Minibinder design against TnpV

The target is the transposon-encoded protein TnpV from Eubacterium uniforme.

Target sequence: MGQVGKYGLLWLNYMKENHKERYRLLWRIGRLYKVACQVHEEAWEMLDEIMEKRLAKHLPEDPSSTMKMWRLREEAKQIGEEMVLRDVVYRSR

Starting binder: DEEDDEEEEEEESESDLKRNFRSLAYELLKAVKNSSSAGSDPLYEKAQSIMKKANDLLSAIDDNDDPDEDDLDKLEEAQDNMLSFLSFIYERN

Backbone model:
Amino acid sequence: MGQVGKYGLLWLNYMKENHKERYRLLWRIGRLYKVACQVHEEAWEMLDEIMEKRLAKHLPEDPSSTMKMWRLREEAKQIGEEMVLRDVVYRSR
Amino acid sequence: DEEDDEEEEEEESESDLKRNFRSLAYELLKAVKNSSSAGSDPLYEKAQSIMKKANDLLSAIDDNDDPDEDDLDKLEEAQDNMLSFLSFIYERN
């Protein structure tokens, strides 16, 4: 079952503010929700891929350290979310 | 879309709006439950009120062969209300 999620909502707001005619067209033909759900899924897939690649590249000096692993994951998430917003979410569809 | 029934062709695009409303209502309820530690939270009452209005609109359209422009405008407003509330819930988390 698909969901809009936070990335789908961000995309919806982006379309409403910047591409209003396209936004209403997509809604009227019944595709707005589907596209928002697709944005959400694409965003999470890209974020997962980015995090996996960054975690694999940045070998921890002490892999048993929970605090260092948590910091690494938070950094990867922040970087990944910035890229996802730019490349997937803030785009007309 | 996951359903027990067989999927039909794109000719059922009008029923896609109804399916989308039910999926969005489900997502809203799930988001409220994840945000609230208690079932009597005022957010839960607001979610139920919004969903009741959407359900009433869907029931009225079920009696029509083909939704007209006024019905589509009412559905769009109802969906926007659900999306706005969902966004509010996600921003609190």
């Amino acid at each position: 079952m698909g969901q809009v999620g936070k990335y789908g909502l961000l995309w919806l707001n982006y379309m409403k503010e910047n591409h209003k005619e396209r936004y209403r067209l997509l809604w009227r033909i019944g595709r707005l929700y589907k596209v928002a759900c697709q944005v959400h899924e694409e965003a999470w897939e890209m974020l997962d891929e980015i995090m996996e690649k960054r975690l694999a590249k940045h070998l921890p000096e002490d892999p048993s350290s929970t605090m260092k692993m948590w910091r690494l994951r938070e950094e990867a998430k922040q970087i990944g979310e910035e890229m996802v917003l730019r490349d997937v979410v803030y785009r007309s569809r | 879309d996951e359903e027990d029934d067989e999927e039909e062709e794109e000719e059922e695009s009008e029923s896609d709006l109804k399916r989308n409303f039910r999926s969005l209502a489900y997502e809203l309820l799930k988001a409220v439950k994840n945000s609230s530690s208690a079932g009597s939270d005022p957010l839960y009452e607001k979610a139920q009120s919004i969903m009741k209005k959407a359900n009433d609109l869907l029931s009225a359209i079920d009696d029509n062969d083909d939704p007209d422009e006024d019905d589509l405008d009412k559905l769009e407003e109802a969906q926007d209300n659900m999306l706005s509330f969902l966004s509010f819930i996600y921003e609190r988390n």

All structures here are computed, and each change in binding reflects how a prediction rates that variant's interface, not a measurement.

1. Y90V, in the binder's third helix, is expected to reduce affinity relative to the starting design, which remains the reference. Tyr90 rests against the target's Gly5, Lys6 and Leu9, whereas the valine candidate cannot be placed reliably on the target. Valine may be too short to cover this patch.

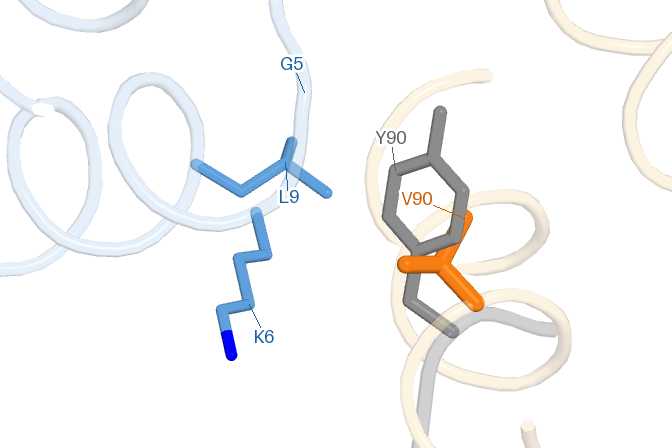
Y90V laid onto the earlier pose near target Gly5, Lys6 and Leu9, with the old side chain gray, the new one orange and target residues blue. These views use one predicted model apiece and draw its polar contacts as dashes; the description keeps to bonds found in a majority of the models.

2. Predicted affinity falls with E27W, in the first helix. Glu27 lies against the target's Gln3 and Val4 and hydrogen-bonds to the backbone of Val4 and Gly5. Tryptophan keeps only the Val4 contact, and other interactions shift around it. A carboxylate suits exposed backbone amides, and a bulky ring probably cannot make up for losing it.

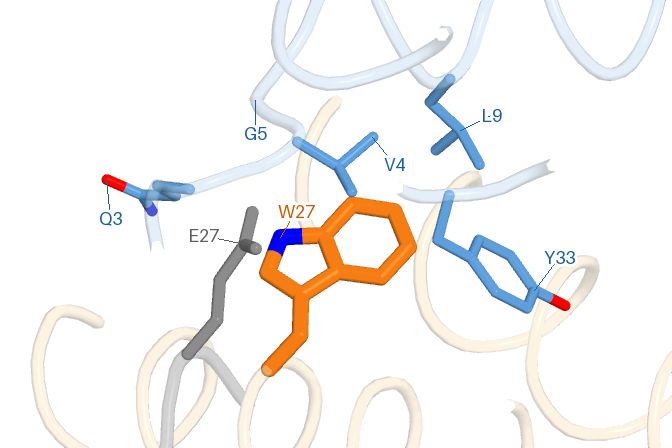
E27W beside target Gln3, Val4, Gly5 and Tyr33.

3. L83M, in the third helix, is expected to leave affinity about the same. Leu83 touches the target's Leu9 and Leu12, while methionine holds only Leu12. New contacts elsewhere, including a hydrogen bond from binder Glu27 to target Tyr33, may offset that loss. The reference keeps leucine.

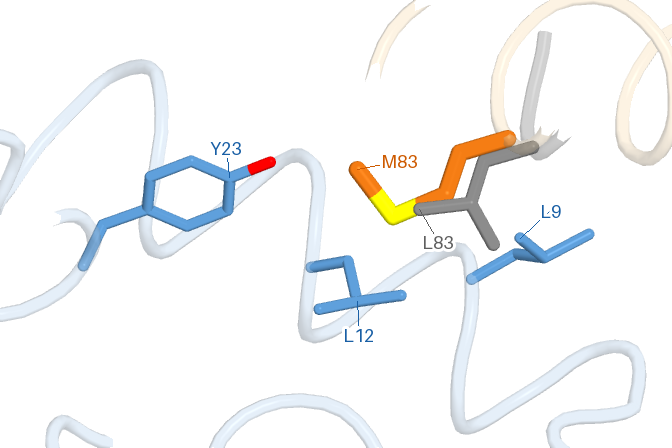
L83M with target Leu9, Leu12 and Tyr23.

4. Together, E27K and L75I are expected to reduce affinity sharply, and no dependable binding mode emerges. Lysine reverses the charge that faces the target's Val4 and Gly5 backbone. In the third helix, isoleucine reshapes the side chain that meets target Trp27. The charge reversal is a plausible cause, but the swaps cannot be separated.

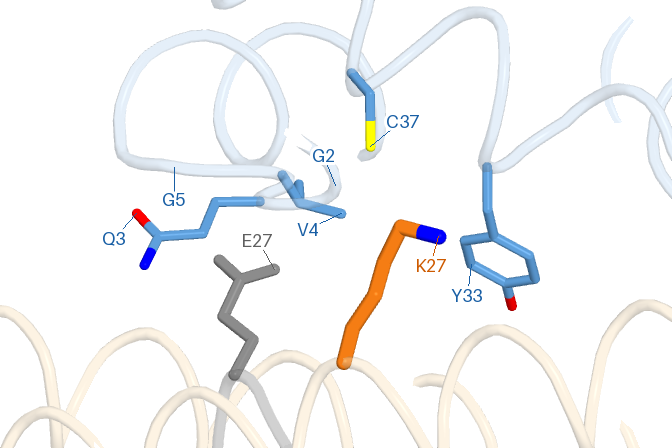
E27K near target Gln3, Val4, Gly5 and Tyr33.

5. The candidate with L24F and E76L is expected to enhance affinity and becomes the reference. In the first helix, Leu24 touches only the target's Tyr33, but phenylalanine also reaches Val4, Leu12 and Leu32, apparently filling a hydrophobic hollow. In the third helix, Leu76 gives up the glutamate's salt bridge to target Arg24 and stays against target Trp27. Better nonpolar packing probably underlies the gain, though neither swap can be credited alone.

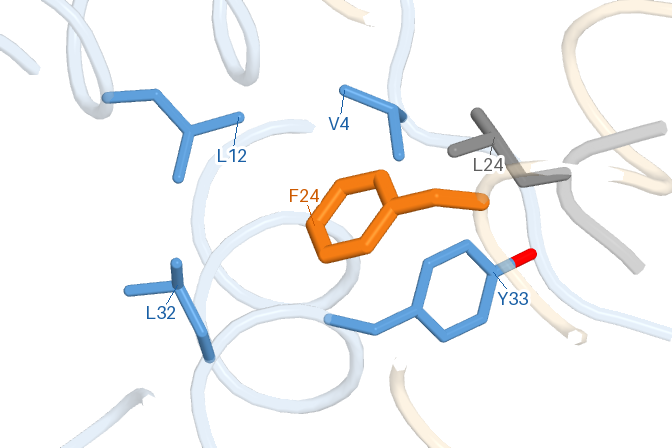
L24F among target Val4, Leu12, Leu32 and Tyr33.

6. A large loss of affinity is predicted for L75E. Leu75 lies against the target's Trp27, and with glutamate the complex no longer settles into a reliable arrangement. The likely cost is a charge placed where the indole ring favors a nonpolar neighbor.

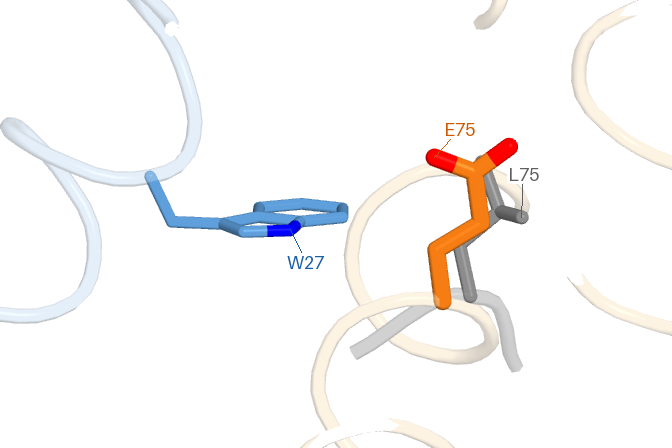
L75E next to target Trp27.

7. S23N, in the first helix, makes little difference to expected affinity and is not kept. Serine and asparagine both touch the target's Tyr33, so the slightly larger polar side chain seems to fit without adding anything.

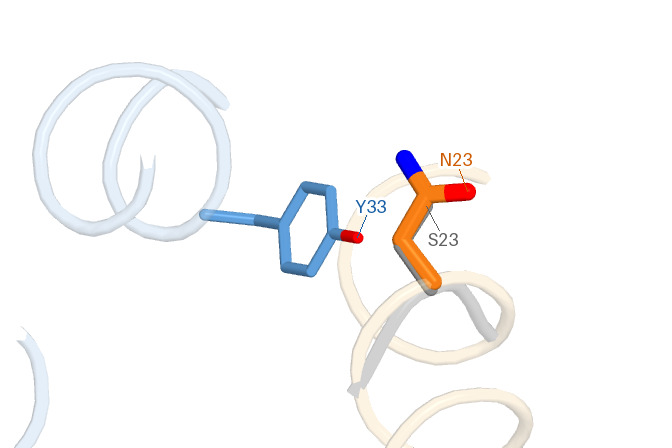
S23N beside target Tyr33.

8. Combining N20S and F24Q in the first helix is expected to reduce affinity greatly. In the reference, Asn20 sits against the target's Gly30 and hydrogen-bonds to the backbone of Leu32 and Tyr33. The candidate has no trustworthy placement, so its contacts are unknown. Serine shortens that polar side chain, while glutamine puts an amide into the hydrophobic hollow that binder Phe24 fills, which may be the harder change to accommodate.

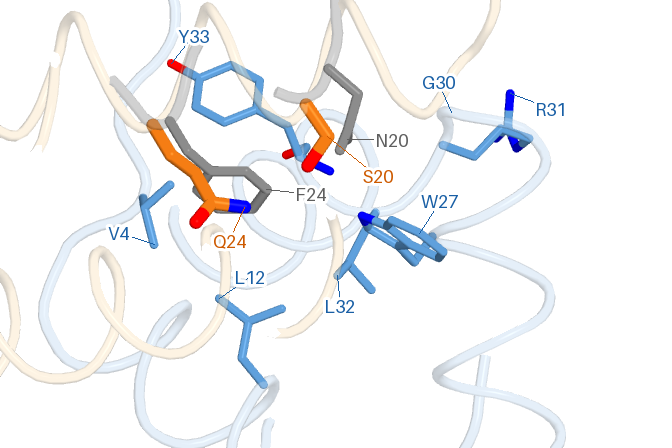
F24Q and N20S laid onto the earlier pose near target Val4, Leu12, Gly30, Leu32 and Tyr33.

9. With F24M and L76D, expected affinity drops steeply and the binder's position becomes uncertain. Methionine is nonpolar but lacks the flat ring that spans the target's Val4, Leu12, Leu32 and Tyr33. Aspartate replaces leucine's contact with target Trp27 with a short, charged group. Either could be responsible, although the starting design does bind in the model with leucine and glutamate at these positions.

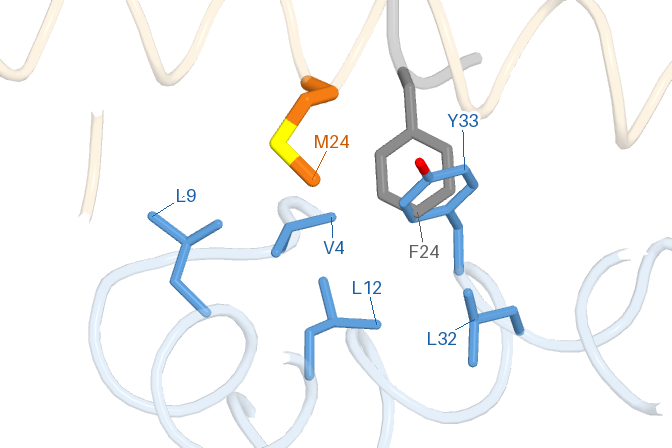
F24M with target Val4, Leu12, Leu32 and Tyr33.

10. Y90I is expected to have no clear effect on affinity, and tyrosine stays. Isoleucine preserves the contacts with the target's Gly5 and Leu9, so an aromatic ring seems unnecessary. Its extra carbon may explain why it fares better than valine, though Y90V is made on a different reference.

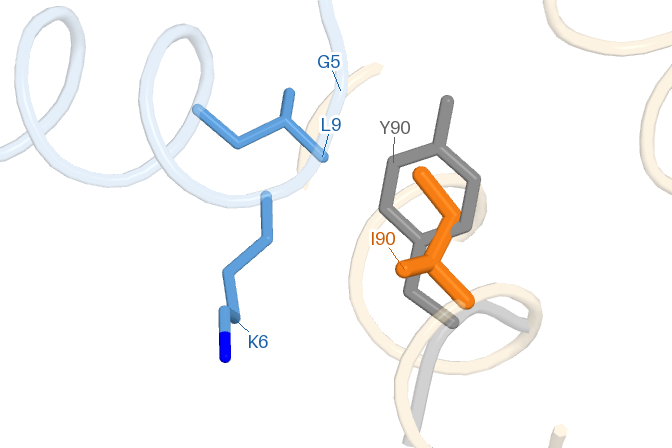
Y90I against target Gly5, Lys6 and Leu9.

11. L17G with L76Y is expected to reduce affinity substantially. Leu17, in the first helix, lies across the target's Trp27 and Arg28, which glycine only grazes. Tyr76 spreads over target Tyr23, Arg24 and Trp27, but binder Leu72 loses its contact with Arg28. The broader reach of tyrosine does not rescue the pair, perhaps because glycine both removes packing and loosens the helix.

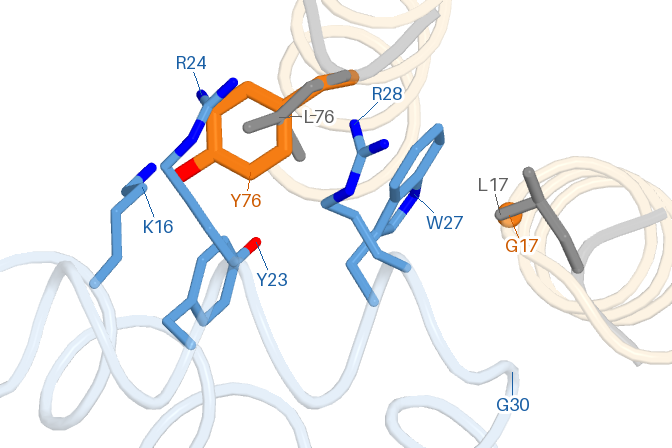
L76Y and L17G around target Tyr23, Arg24, Trp27 and Arg28.

12. Predicted affinity holds roughly steady with S87W, in the third helix. Ser87 scarcely reaches the target's Leu9, whereas tryptophan rests on Leu9 and Leu10. There is evidently room for a large side chain, but the contacts do not explain why it brings no gain. The reference is unchanged.

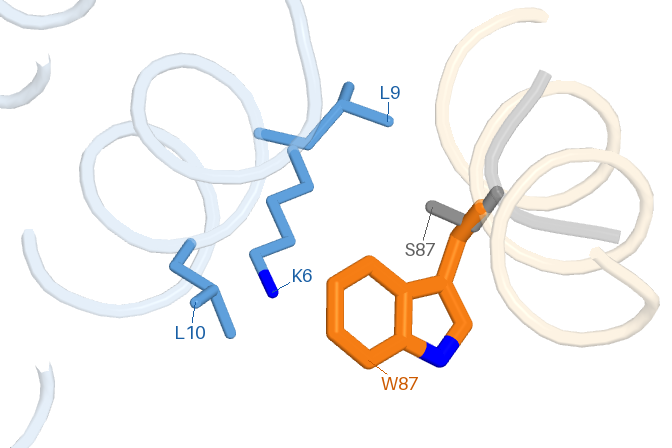
S87W near target Lys6, Leu9 and Leu10.

13. The swaps E27A and L75Q are expected to reduce affinity markedly. Alanine loses the glutamate's contacts with the target's Gln3 and Val4 and its hydrogen bonds to the Val4 backbone and Tyr33. Gln75 still meets target Trp27, but binder Leu72 leaves that ring and binder Gln79 loses its hydrogen bond to it. Binder Phe24 also parts from Val4. Both ends of the site appear disturbed, so neither swap can be singled out.

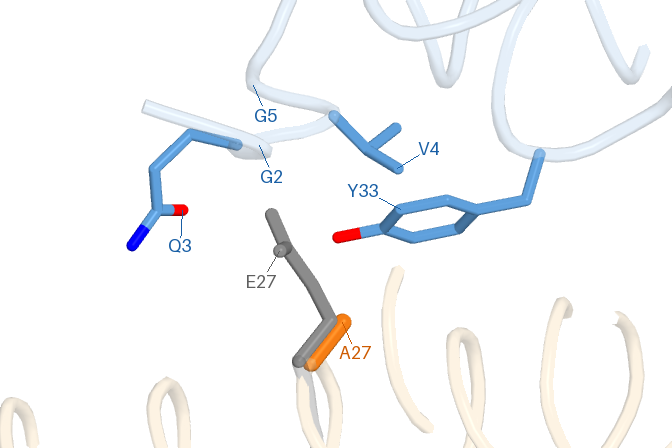
E27A beside target Gln3, Val4, Gly5 and Tyr33.

14. Much weaker binding is predicted for L17T with Y90A. Thr17 keeps the target's Trp27 but not Arg28, and Ala90 makes no lasting contact where tyrosine covers Gly5 and Leu9. Binder Asn20, Ser23 and Glu27 also lose interactions. Shrinking side chains in both helices probably loosens the fit, though their separate costs are unknown.

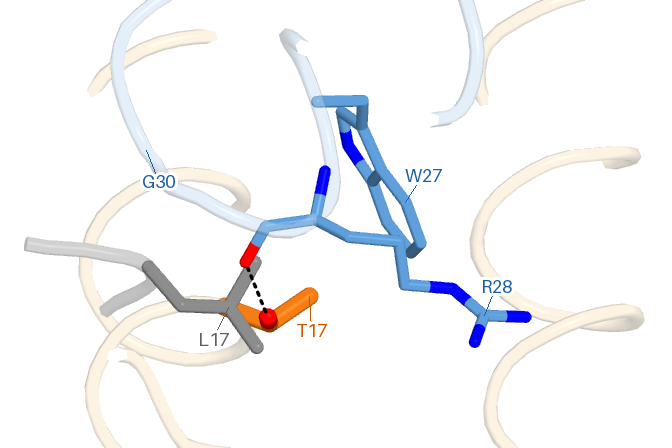
L17T with target Trp27, Arg28 and Gly30.

15. D80L and L86T, both in the third helix, are expected to leave affinity essentially unchanged and are not carried forward. Leu80 trades the aspartate's hydrogen bond to target Tyr23 for contact with target Leu9 and Asn13, while Thr86 lets go of Leu9. The binder also sits differently on the target, so this result does not show that the old contacts are dispensable in the reference's arrangement.

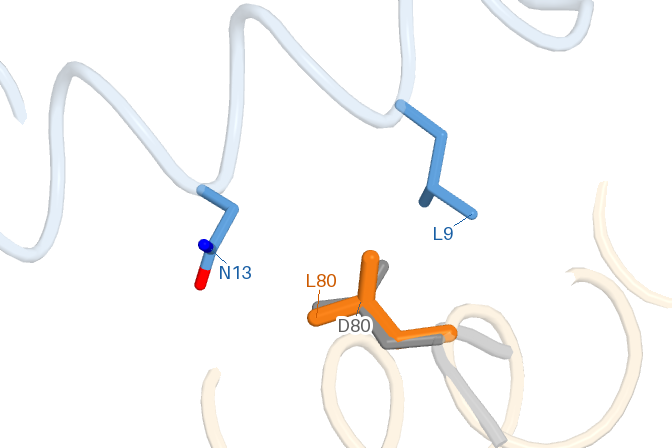
D80L near target Leu9 and Asn13, with the old binder laid onto the new pose.

16. N20V paired with L76I is expected to reduce affinity severely, leaving no convincing complex. Valine's side chain cannot make the hydrogen bonds that Asn20 forms with the target's Leu32 and Tyr33 backbone. Isoleucine keeps the position facing target Trp27 nonpolar but changes its branching. The lost polar group is the more suspect change.

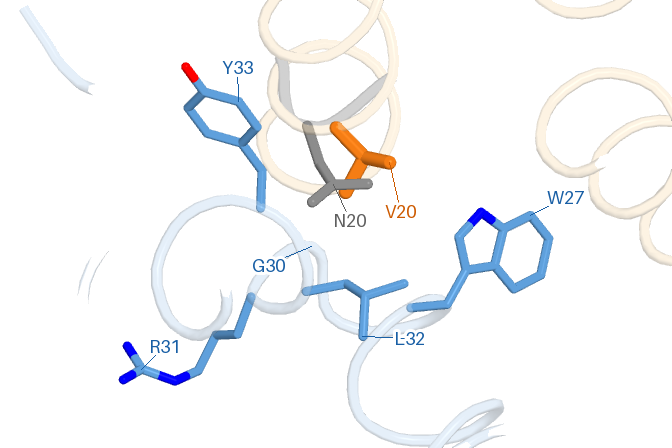
N20V laid onto the earlier pose near target Gly30, Leu32 and Tyr33.

17. Expected affinity is far lower with N20I and E27L, and the binder again finds no well-defined position. Both swaps replace a side chain that hydrogen-bonds to the target's backbone, at Leu32 and Tyr33 or at Val4, with pure hydrocarbon. Covering those backbone groups without giving them partners is probably costly.

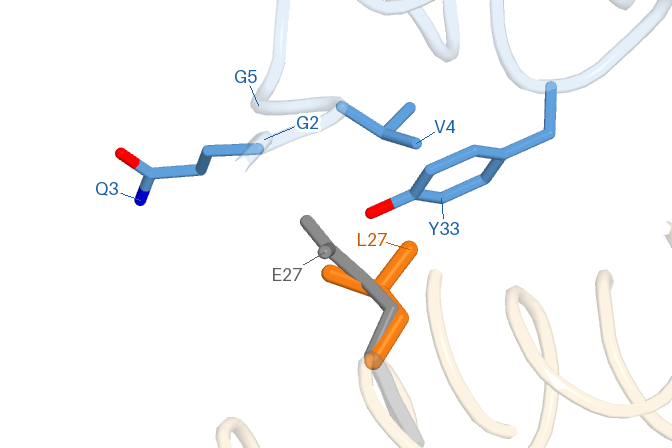
E27L laid onto the earlier pose near target Gln3, Val4, Gly5 and Tyr33.

18. L76I alone is predicted to bind about as well as the reference, which keeps leucine. Isoleucine retains the target's Trp27 and adds Tyr23 and Arg24, while binder Asp80 loses its hydrogen bond to Tyr23. Because this swap is tolerated, the loss in candidate 16 points to N20V, alone or in combination with it.

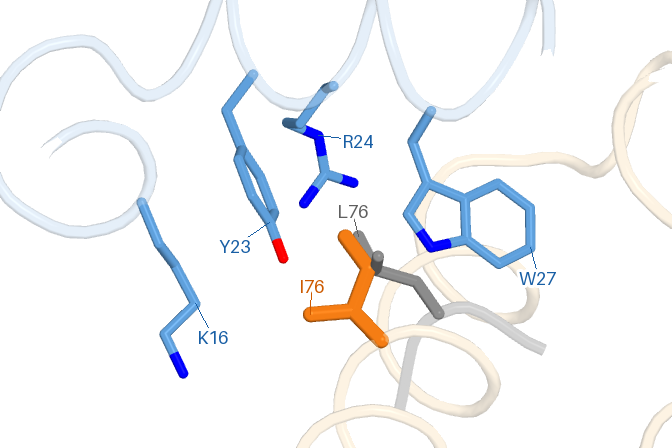
L76I among target Lys16, Tyr23, Arg24 and Trp27.

19. N20S alone is expected to enhance affinity and becomes the reference. Serine keeps the contact with the target's Gly30 and the hydrogen bond to the Tyr33 backbone, but drops the bond to Leu32. The contacts do not account for the gain, though a smaller polar side chain may sit more easily against this turn. The result also implicates F24Q in the loss seen with candidate 8.

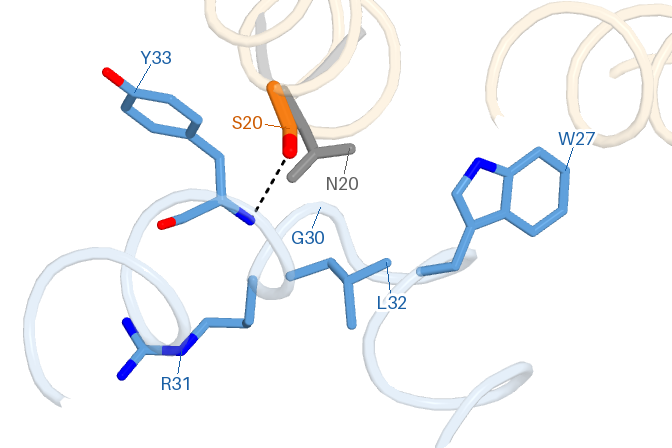
N20S beside target Gly30, Leu32 and Tyr33.

The best design overall carries L24F, E76L and N20S. It is expected to have much higher affinity than the starting binder, and its interface is predicted with confidence.

Final binder: DEEDDEEEEEEESESDLKRSFRSFAYELLKAVKNSSSAGSDPLYEKAQSIMKKANDLLSAIDDNDDPDEDDLDKLLEAQDNMLSFLSFIYERN

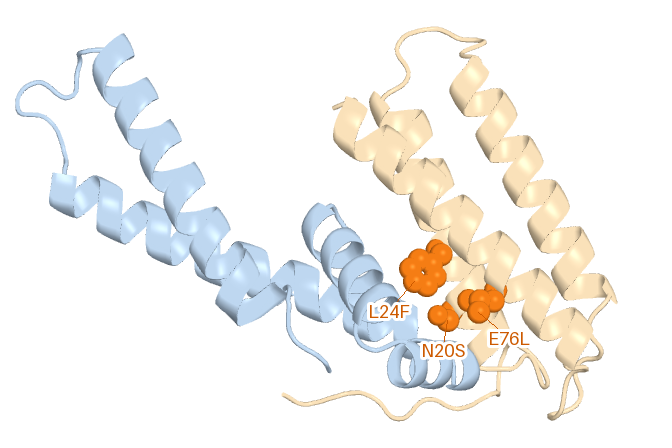
The whole final complex, with the target pale blue, the binder pale orange and the side chains that differ from the start as orange spheres.

Against TnpV, the predictions favor hydrophobic packing bordered by hydrogen bonds to the target's backbone. On the binder's first helix, Phe24 fills the hollow formed by target Val4, Leu12, Leu32 and Tyr33. Binder position 20 favors a small polar side chain, with serine the best tried, to meet the target's Gly30 and Tyr33 backbone. Binder Glu27 supplies a carboxylate for the target's Val4 and Gly5 backbone, and every candidate that replaces it is predicted to bind more weakly.

The target's Trp27 is the other focus. The predictions favor surrounding it with binder Leu17, Leu72, Leu75 and a leucine or isoleucine at 76, with binder Gln79 hydrogen-bonding to it. Nearby, binder Glu69 and Asp73 pair with target Arg24, and binder Asp80 with target Lys16 and Tyr23, though these are not tested singly. The target's Leu9 is covered by binder Leu83, Leu86 and Tyr90, where methionine can serve at 83 and isoleucine at 90. Extra bulk at binder positions 23 and 87 brings no predicted benefit.

The clearest things to avoid in the binder are a charge at 75, tryptophan at 27 and a side chain as short as valine at 90. Paired swaps suggest, less firmly, avoiding nonpolar residues at 20, a polar residue at 24, a positive charge at 27 and a smaller side chain at 17.